Interviewer: The target is a T9SS type A sorting domain-containing protein from Nonlabens: MTTASTGEATDSSIRLYPNPAHKFIKITANNPIKSVSITEMHGRMISQTQFTGISNEQRVELAQLVSGIYFVTVKSDVGEKVEKLIVH

The starting nanobody, numbered sequentially, is: QVQLVESGGGLVQAGGSLRLSCAASESLSSIIAMGWFRQAPGPEREFVATILWDDGFTYYRNSVKGRFTISRDNAKNTVYLQMNNMKPEDTAVYYCAALRKSGSVPKSGFQYWGQGTQVTVSS

Folding the sequences together gives this model.
Amino acid sequence: MTTASTGEATDSSIRLYPNPAHKFIKITANNPIKSVSITEMHGRMISQTQFTGISNEQRVELAQLVSGIYFVTVKSDVGEKVEKLIVH
Amino acid sequence: QVQLVESGGGLVQAGGSLRLSCAASESLSSIIAMGWFRQAPGPEREFVATILWDDGFTYYRNSVKGRFTISRDNAKNTVYLQMNNMKPEDTAVYYCAALRKSGSVPKSGFQYWGQGTQVTVSS
Repeated sequence: MTTASTGEATDSSIRLYPNPAHKFIKITANNPIKSVSITEMHGRMISQTQFTGISNEQRVELAQLVSGIYFVTVKSDVGEKVEKLIVH
Repeated sequence: QVQLVESGGGLVQAGGSLRLSCAASESLSSIIAMGWFRQAPGPEREFVATILWDDGFTYYRNSVKGRFTISRDNAKNTVYLQMNNMKPEDTAVYYCAALRKSGSVPKSGFQYWGQGTQVTVSS
């Protein structure tokens, strides 16, 4: 156990790499990864991927992303984390 | 809980200037970015500007580049939008928005939104 607080739960074990990235990123965590979404700096969500398996590691393709800065939201079974992603 | 409060809206003549402020009610230690959006009568709310909280990098809608400047004051938990050389098409309700490192991110891409402040540019 680590007791998750009600409200906002953060999974600080979530990591994504490489950053900067080119064609893909890998996401790792201590808990199964449920979903990943990518948002432009404009605030528009440009992709959202749901995962059906139980895996602590997922690969996300960055197809159709032009060079720039994006926000990546990763949700796991215990929480979530938002990271800045730089794409070359 | 973060609450965002906009101020500084009002009526301005074309060619004039106006400065908007948006203060967060709580610490911004978990904030990744803040931004400004606007809604005119009719279609969708549109992006105006974003500033990254850690290094101050800014990004603008093309139609406002060179006229509008977004800035931040981390000590006051405040983001600003300086609007110069204003045009009638800038008339809208302006909304402040914020994105934190944690929490669910809605499809709009930002988690927290202010109530909006009206800006009217007369020709």

Designer: All structures and binding outcomes here are computed, not measured.

Interviewer: What happens in the first trial, with F57W in the nanobody's CDR2?

Designer: It ranks worse than the starting design, which remains the parent. Phe57 lies against the target's Met41 and Ile69. With tryptophan, no reliable complex is predicted, perhaps because the larger ring does not fit there.

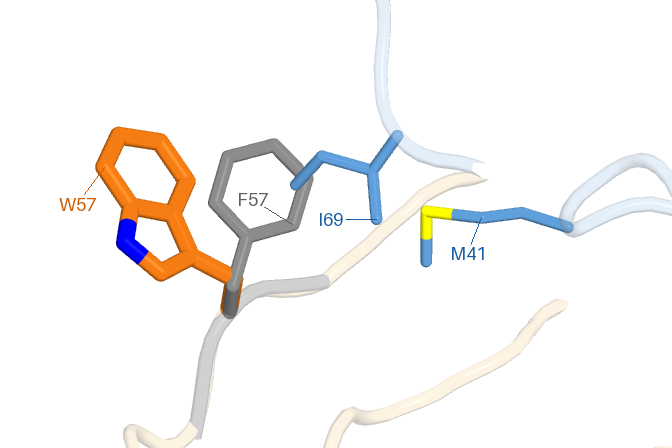
F57W overlaid on the parent's pose near Met41 and Ile69, with the old side chain gray, the new one orange and target residues blue. Here and below, any dashes link polar atoms that lie close in one sampled model; only those that persist from model to model count as bonds in the text.

Interviewer: And L52F, in the same loop?

Designer: Predicted binding is weaker. Leu52 nestles among the target's Met41, Ile69, Phe71 and Lys84, whereas the phenylalanine variant finds no dependable position. A rigid ring may suit this space less well than a branched chain.

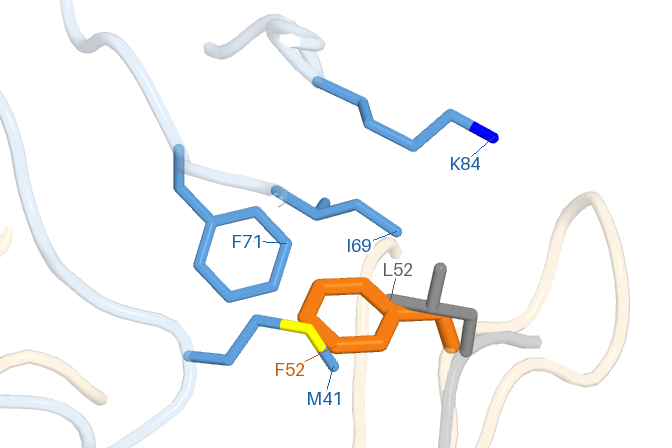
L52F overlaid on the parent's pose, with target Met41, Ile69, Phe71 and Lys84.

Interviewer: What does T50E do, also in CDR2?

Designer: It is predicted to impair binding. Thr50 touches target Met41 and hydrogen-bonds to its backbone. Glutamate leaves the pose uncertain, plausibly because it is longer and brings charge to a greasy patch.

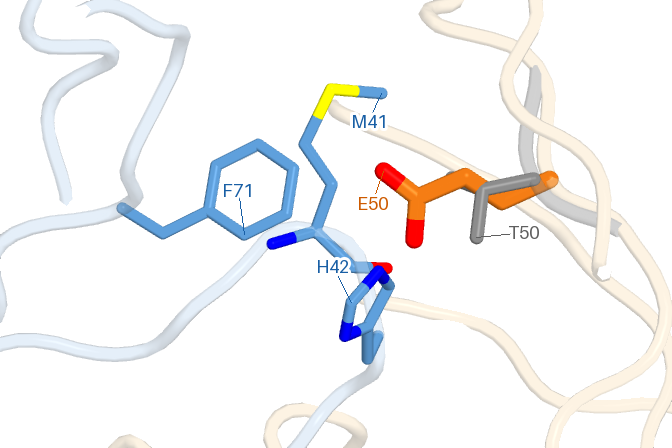
T50E overlaid on the parent's pose, with target Met41, His42 and Phe71.

Interviewer: How does L52Y fare together with G103R in CDR3?

Designer: The pair ranks worse and yields no trustworthy pose. Tyrosine puts another ring in Leu52's place, while arginine adds bulk where Gly103 only grazes the target's Glu80 and Val82. Either could be responsible.

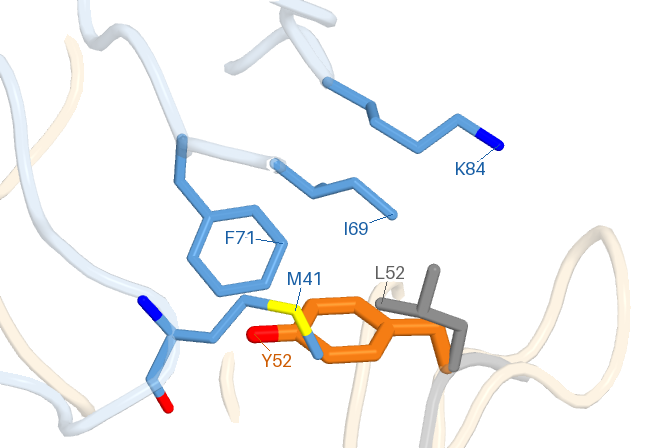
L52Y overlaid on the parent's pose, with target Met41, Ile69, Phe71 and Lys84.

Interviewer: What about I32L, in CDR1?

Designer: It ranks far better and becomes the parent. Leucine keeps isoleucine's contacts with target Phe71 and Val82 and also reaches Glu83. Elsewhere, the binder's Ser102 gains a hydrogen bond to target Thr10. Moving the side chain's branch outward probably improves the fit against this strand.

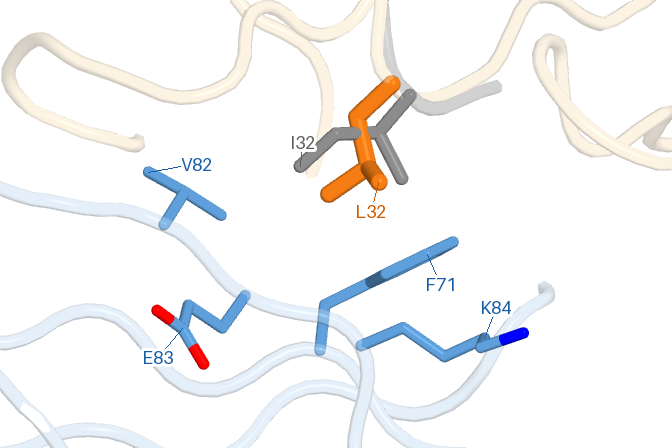
I32L beside target Phe71, Val82, Glu83 and Lys84.

Interviewer: And S102W with S104A, both in CDR3?

Designer: Predicted binding is stronger, so both are carried forward. Ser102 hydrogen-bonds to target Thr10, whereas tryptophan rests against Thr10 and Glu8. Ala104 gives up serine's hydrogen bonds to target Glu80 and just brushes it. Broader packing may outweigh the lost bonds, but neither substitution is tested alone.

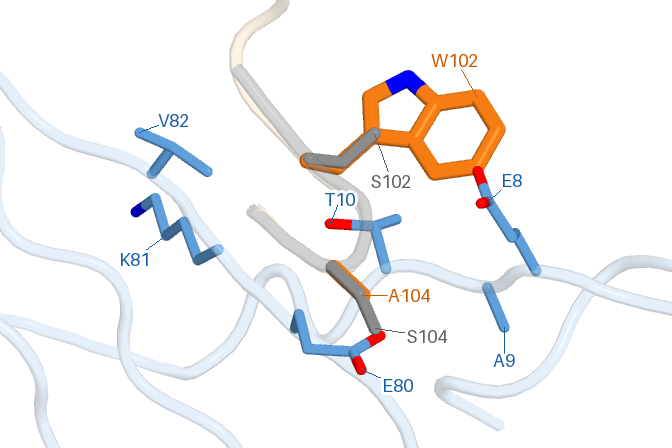
S102W and S104A, with target Glu8, Thr10, Glu80 and Val82.

Interviewer: How does L52F behave in this parent?

Designer: It ranks far worse. The ring keeps leucine's contacts with target Met41, Ile69 and Phe71 and adds Lys84, and CDR3 makes some new contacts. However, the binder's Thr50 loses its hydrogen bond to Met41, Phe57 leaves Met41, and Leu99 leaves target Val82. The extra bulk seems to displace its neighbours.

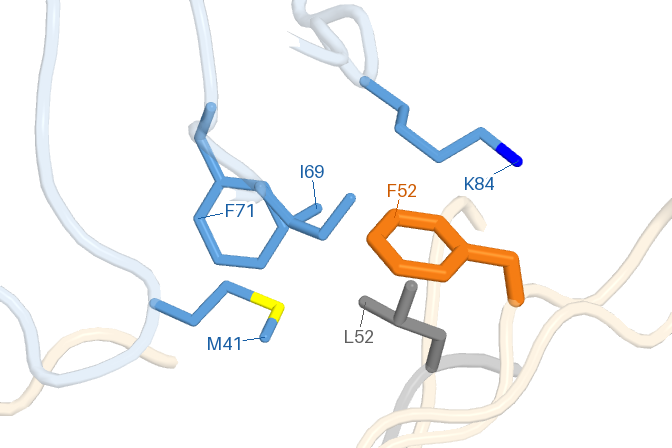
L52F among target Met41, Ile69, Phe71 and Lys84.

Interviewer: What comes of D54Y, in CDR2?

Designer: Predicted binding is much weaker, and the pose becomes unreliable. Asp54 forms a salt bridge with target Lys84 in the starting design but has no lasting contact in this parent, so the contacts do not explain the drop.

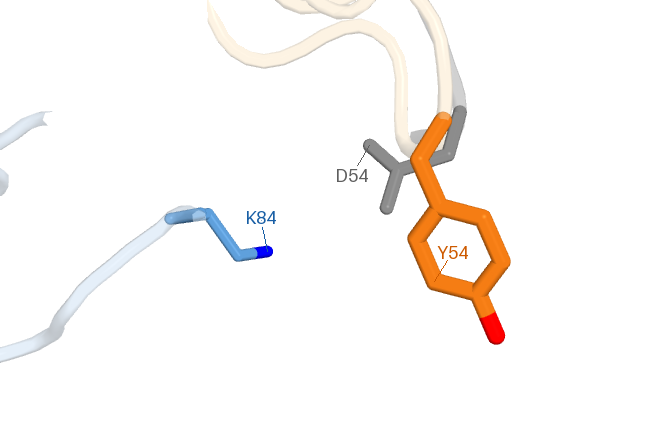
D54Y overlaid on the parent's pose near target Lys84.

Interviewer: And A33D in CDR1, combined with Y59F in CDR2?

Designer: Together they rank far worse, with no convincing complex. Ala33 sits against target Phe71, and Tyr59 against target Met41. Burying aspartate beside an aromatic ring would be costly, though this trial cannot separate that from losing tyrosine's hydroxyl.

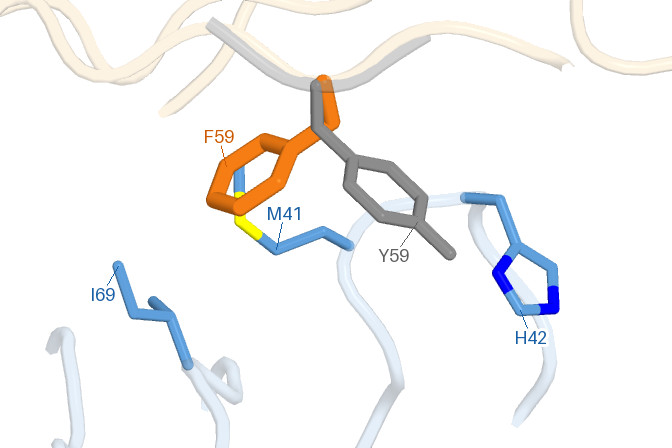
Y59F overlaid on the parent's pose, with target Met41, His42 and Ile69.

Interviewer: Then what does Y59F do alone?

Designer: It is predicted to impair binding, though less severely. Phenylalanine retains target Met41 and adds His42, while the binder's Leu32 loses target Glu83. Why the hydroxyl matters is unclear. Since this variant still has a defined pose, A33D probably contributes to the pair's larger loss.

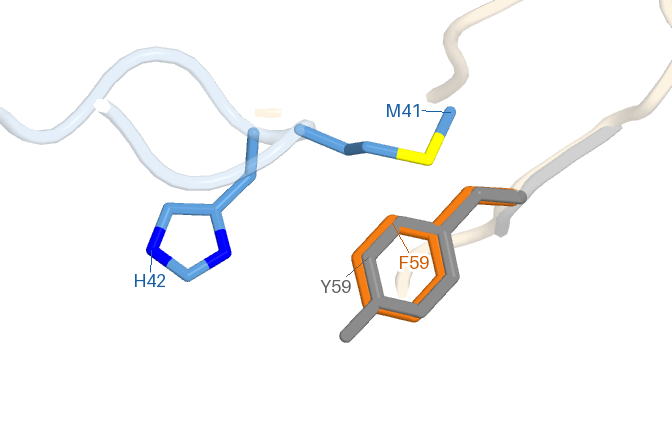
Y59F beside target Met41 and His42.

Interviewer: What about K107S with G109N, in CDR3?

Designer: That variant ranks far worse and cannot be placed with confidence. Lys107 only skims the target's Gly43 and Met45, but Gly109 hydrogen-bonds to Gly43, backbone to backbone. Such a close approach may need glycine, although the two effects are not separated.

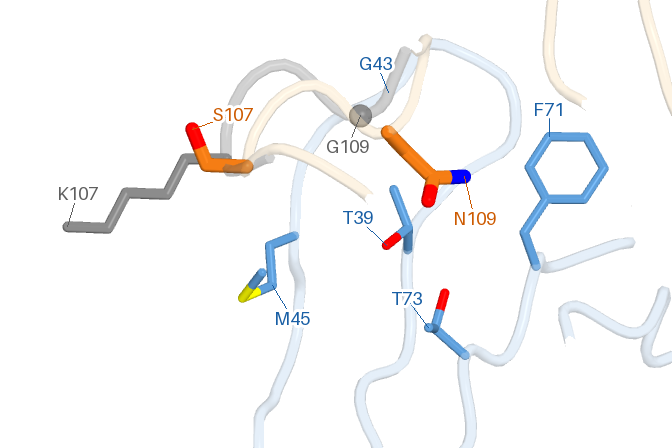
K107S and G109N, with target Thr39, Gly43, Met45, Phe71 and Thr73.

Interviewer: How does D54N turn out?

Designer: Predicted binding is much weaker. Neither aspartate nor asparagine holds a steady target contact, and the only loss is between the binder's Leu32 and target Glu83. Tyrosine and asparagine both remove a negative charge near target Lys84, so longer-range attraction might matter, but that is an inference.

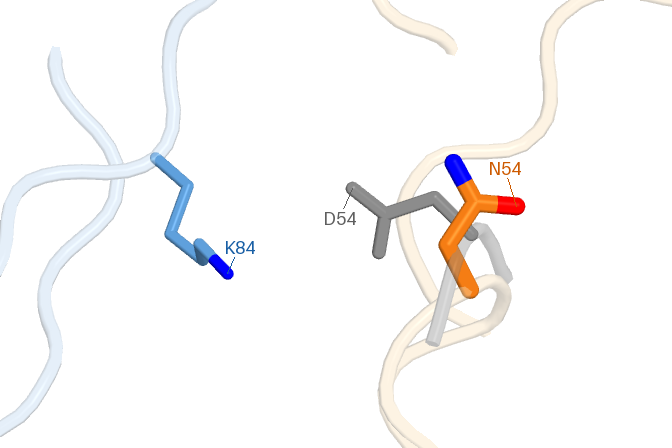
D54N near target Lys84.

Interviewer: And L99F, in CDR3?

Designer: It ranks far worse. Leu99 presses against the target's Phe71 and Val82, and with phenylalanine no reliable pose emerges. The ring may be too bulky for that spot.

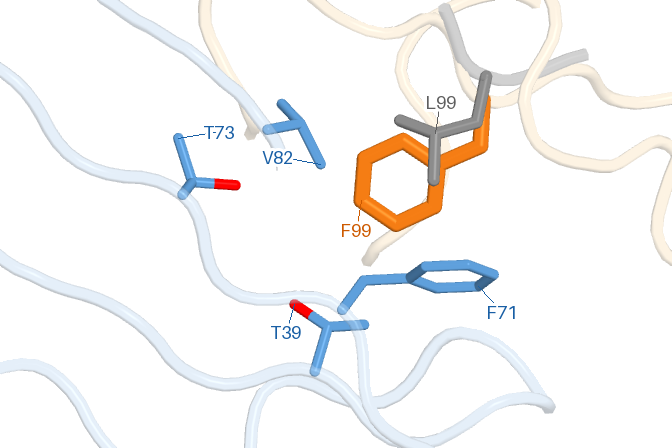
L99F with target Thr39, Phe71, Thr73 and Val82.

Interviewer: What does W53I do, in CDR2?

Designer: It is predicted to improve binding and joins the parent. Neither tryptophan nor isoleucine consistently touches the target, so contacts offer no explanation. An indirect effect on the loop's shape is possible.

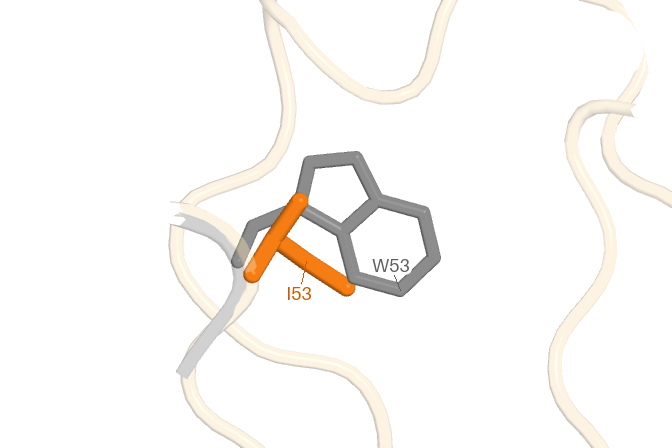
W53I, with no target residue close enough to draw.

Interviewer: What about K101E with G103S, in CDR3?

Designer: The pair ranks far worse, leaving the pose unresolved. Lys101 makes a backbone hydrogen bond with target Val82, and Gly103 lightly touches the target's Thr73, Glu80 and Val82. Glutamate could be repelled by this acidic stretch, or serine could crowd the loop.

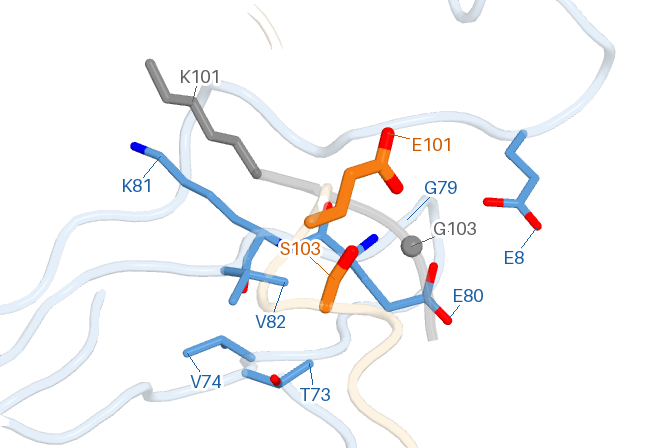
K101E and G103S overlaid on the parent's pose, with target Glu8, Thr73, Glu80 and Val82.

Interviewer: How does L99A fare?

Designer: Predicted binding is much weaker, with no credible pose. Alanine is probably too short to fill leucine's space against target Phe71 and Val82. Taken with phenylalanine, this suggests the position needs a particular size.

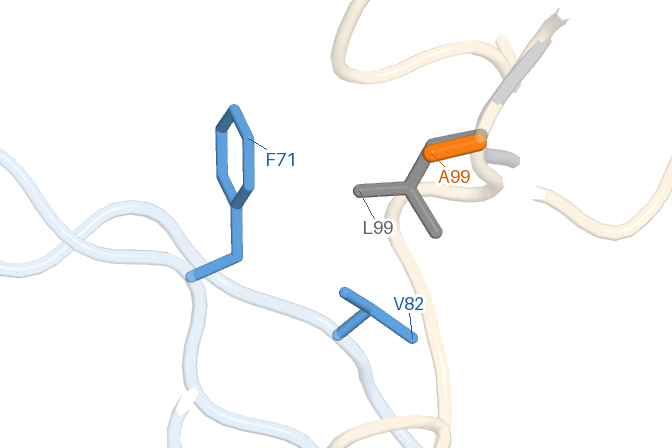
L99A overlaid on the parent's pose, with target Phe71 and Val82.

Interviewer: And L99I?

Designer: It ranks worse, so leucine stays. Isoleucine keeps target Phe71 but loses Val82, and the binder's Phe57 separates from target Met41 and Ile69. New contacts from the binder's Trp102, Val105 and Lys107 apparently do not compensate. Shape seems to matter as well as size.

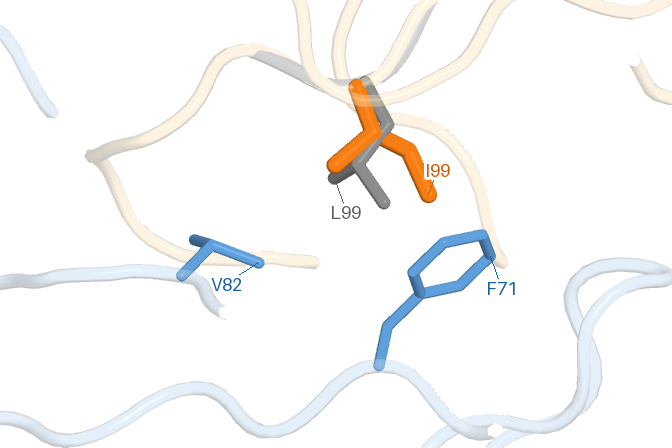
L99I beside target Phe71 and Val82.

Interviewer: Which design is best overall?

Designer: The one carrying I32L, W53I, S102W and S104A. It ranks far better than the start, and its predicted interface is confident: QVQLVESGGGLVQAGGSLRLSCAASESLSSILAMGWFRQAPGPEREFVATILIDDGFTYYRNSVKGRFTISRDNAKNTVYLQMNNMKPEDTAVYYCAALRKWGAVPKSGFQYWGQGTQVTVSS

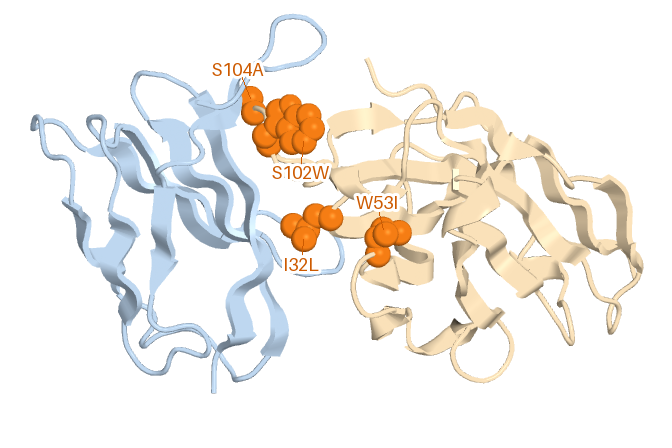
The final complex, with the target pale blue, the binder pale orange and side chains that differ from the start as orange spheres.

Interviewer: What does this target want from a binder?

Designer: The predictions favor closely fitted hydrophobic side chains over the target's Met41, Ile69, Phe71 and Val82. On the binder, that means leucine at 32, 52 and 99, a small Ala33, and Phe57 and Tyr59 against Met41. Polar anchors surround this core: Thr50 bonds to the backbone of target Met41, Asp55 pairs with target Lys84, and the backbones of Lys101 and Gly109 meet target Val82 and Gly43.

They also favor Trp102 against target Thr10, in combination with Ala104, and both Ile53 and Asp54 despite their lack of steady contacts. They argue against larger rings at 52, 57 and 99, a shorter or differently branched chain at 99, and glutamate at 50. Aspartate at 33, glutamate at 101 and replacing Gly103 or Gly109 also look risky, though these appear only in paired substitutions.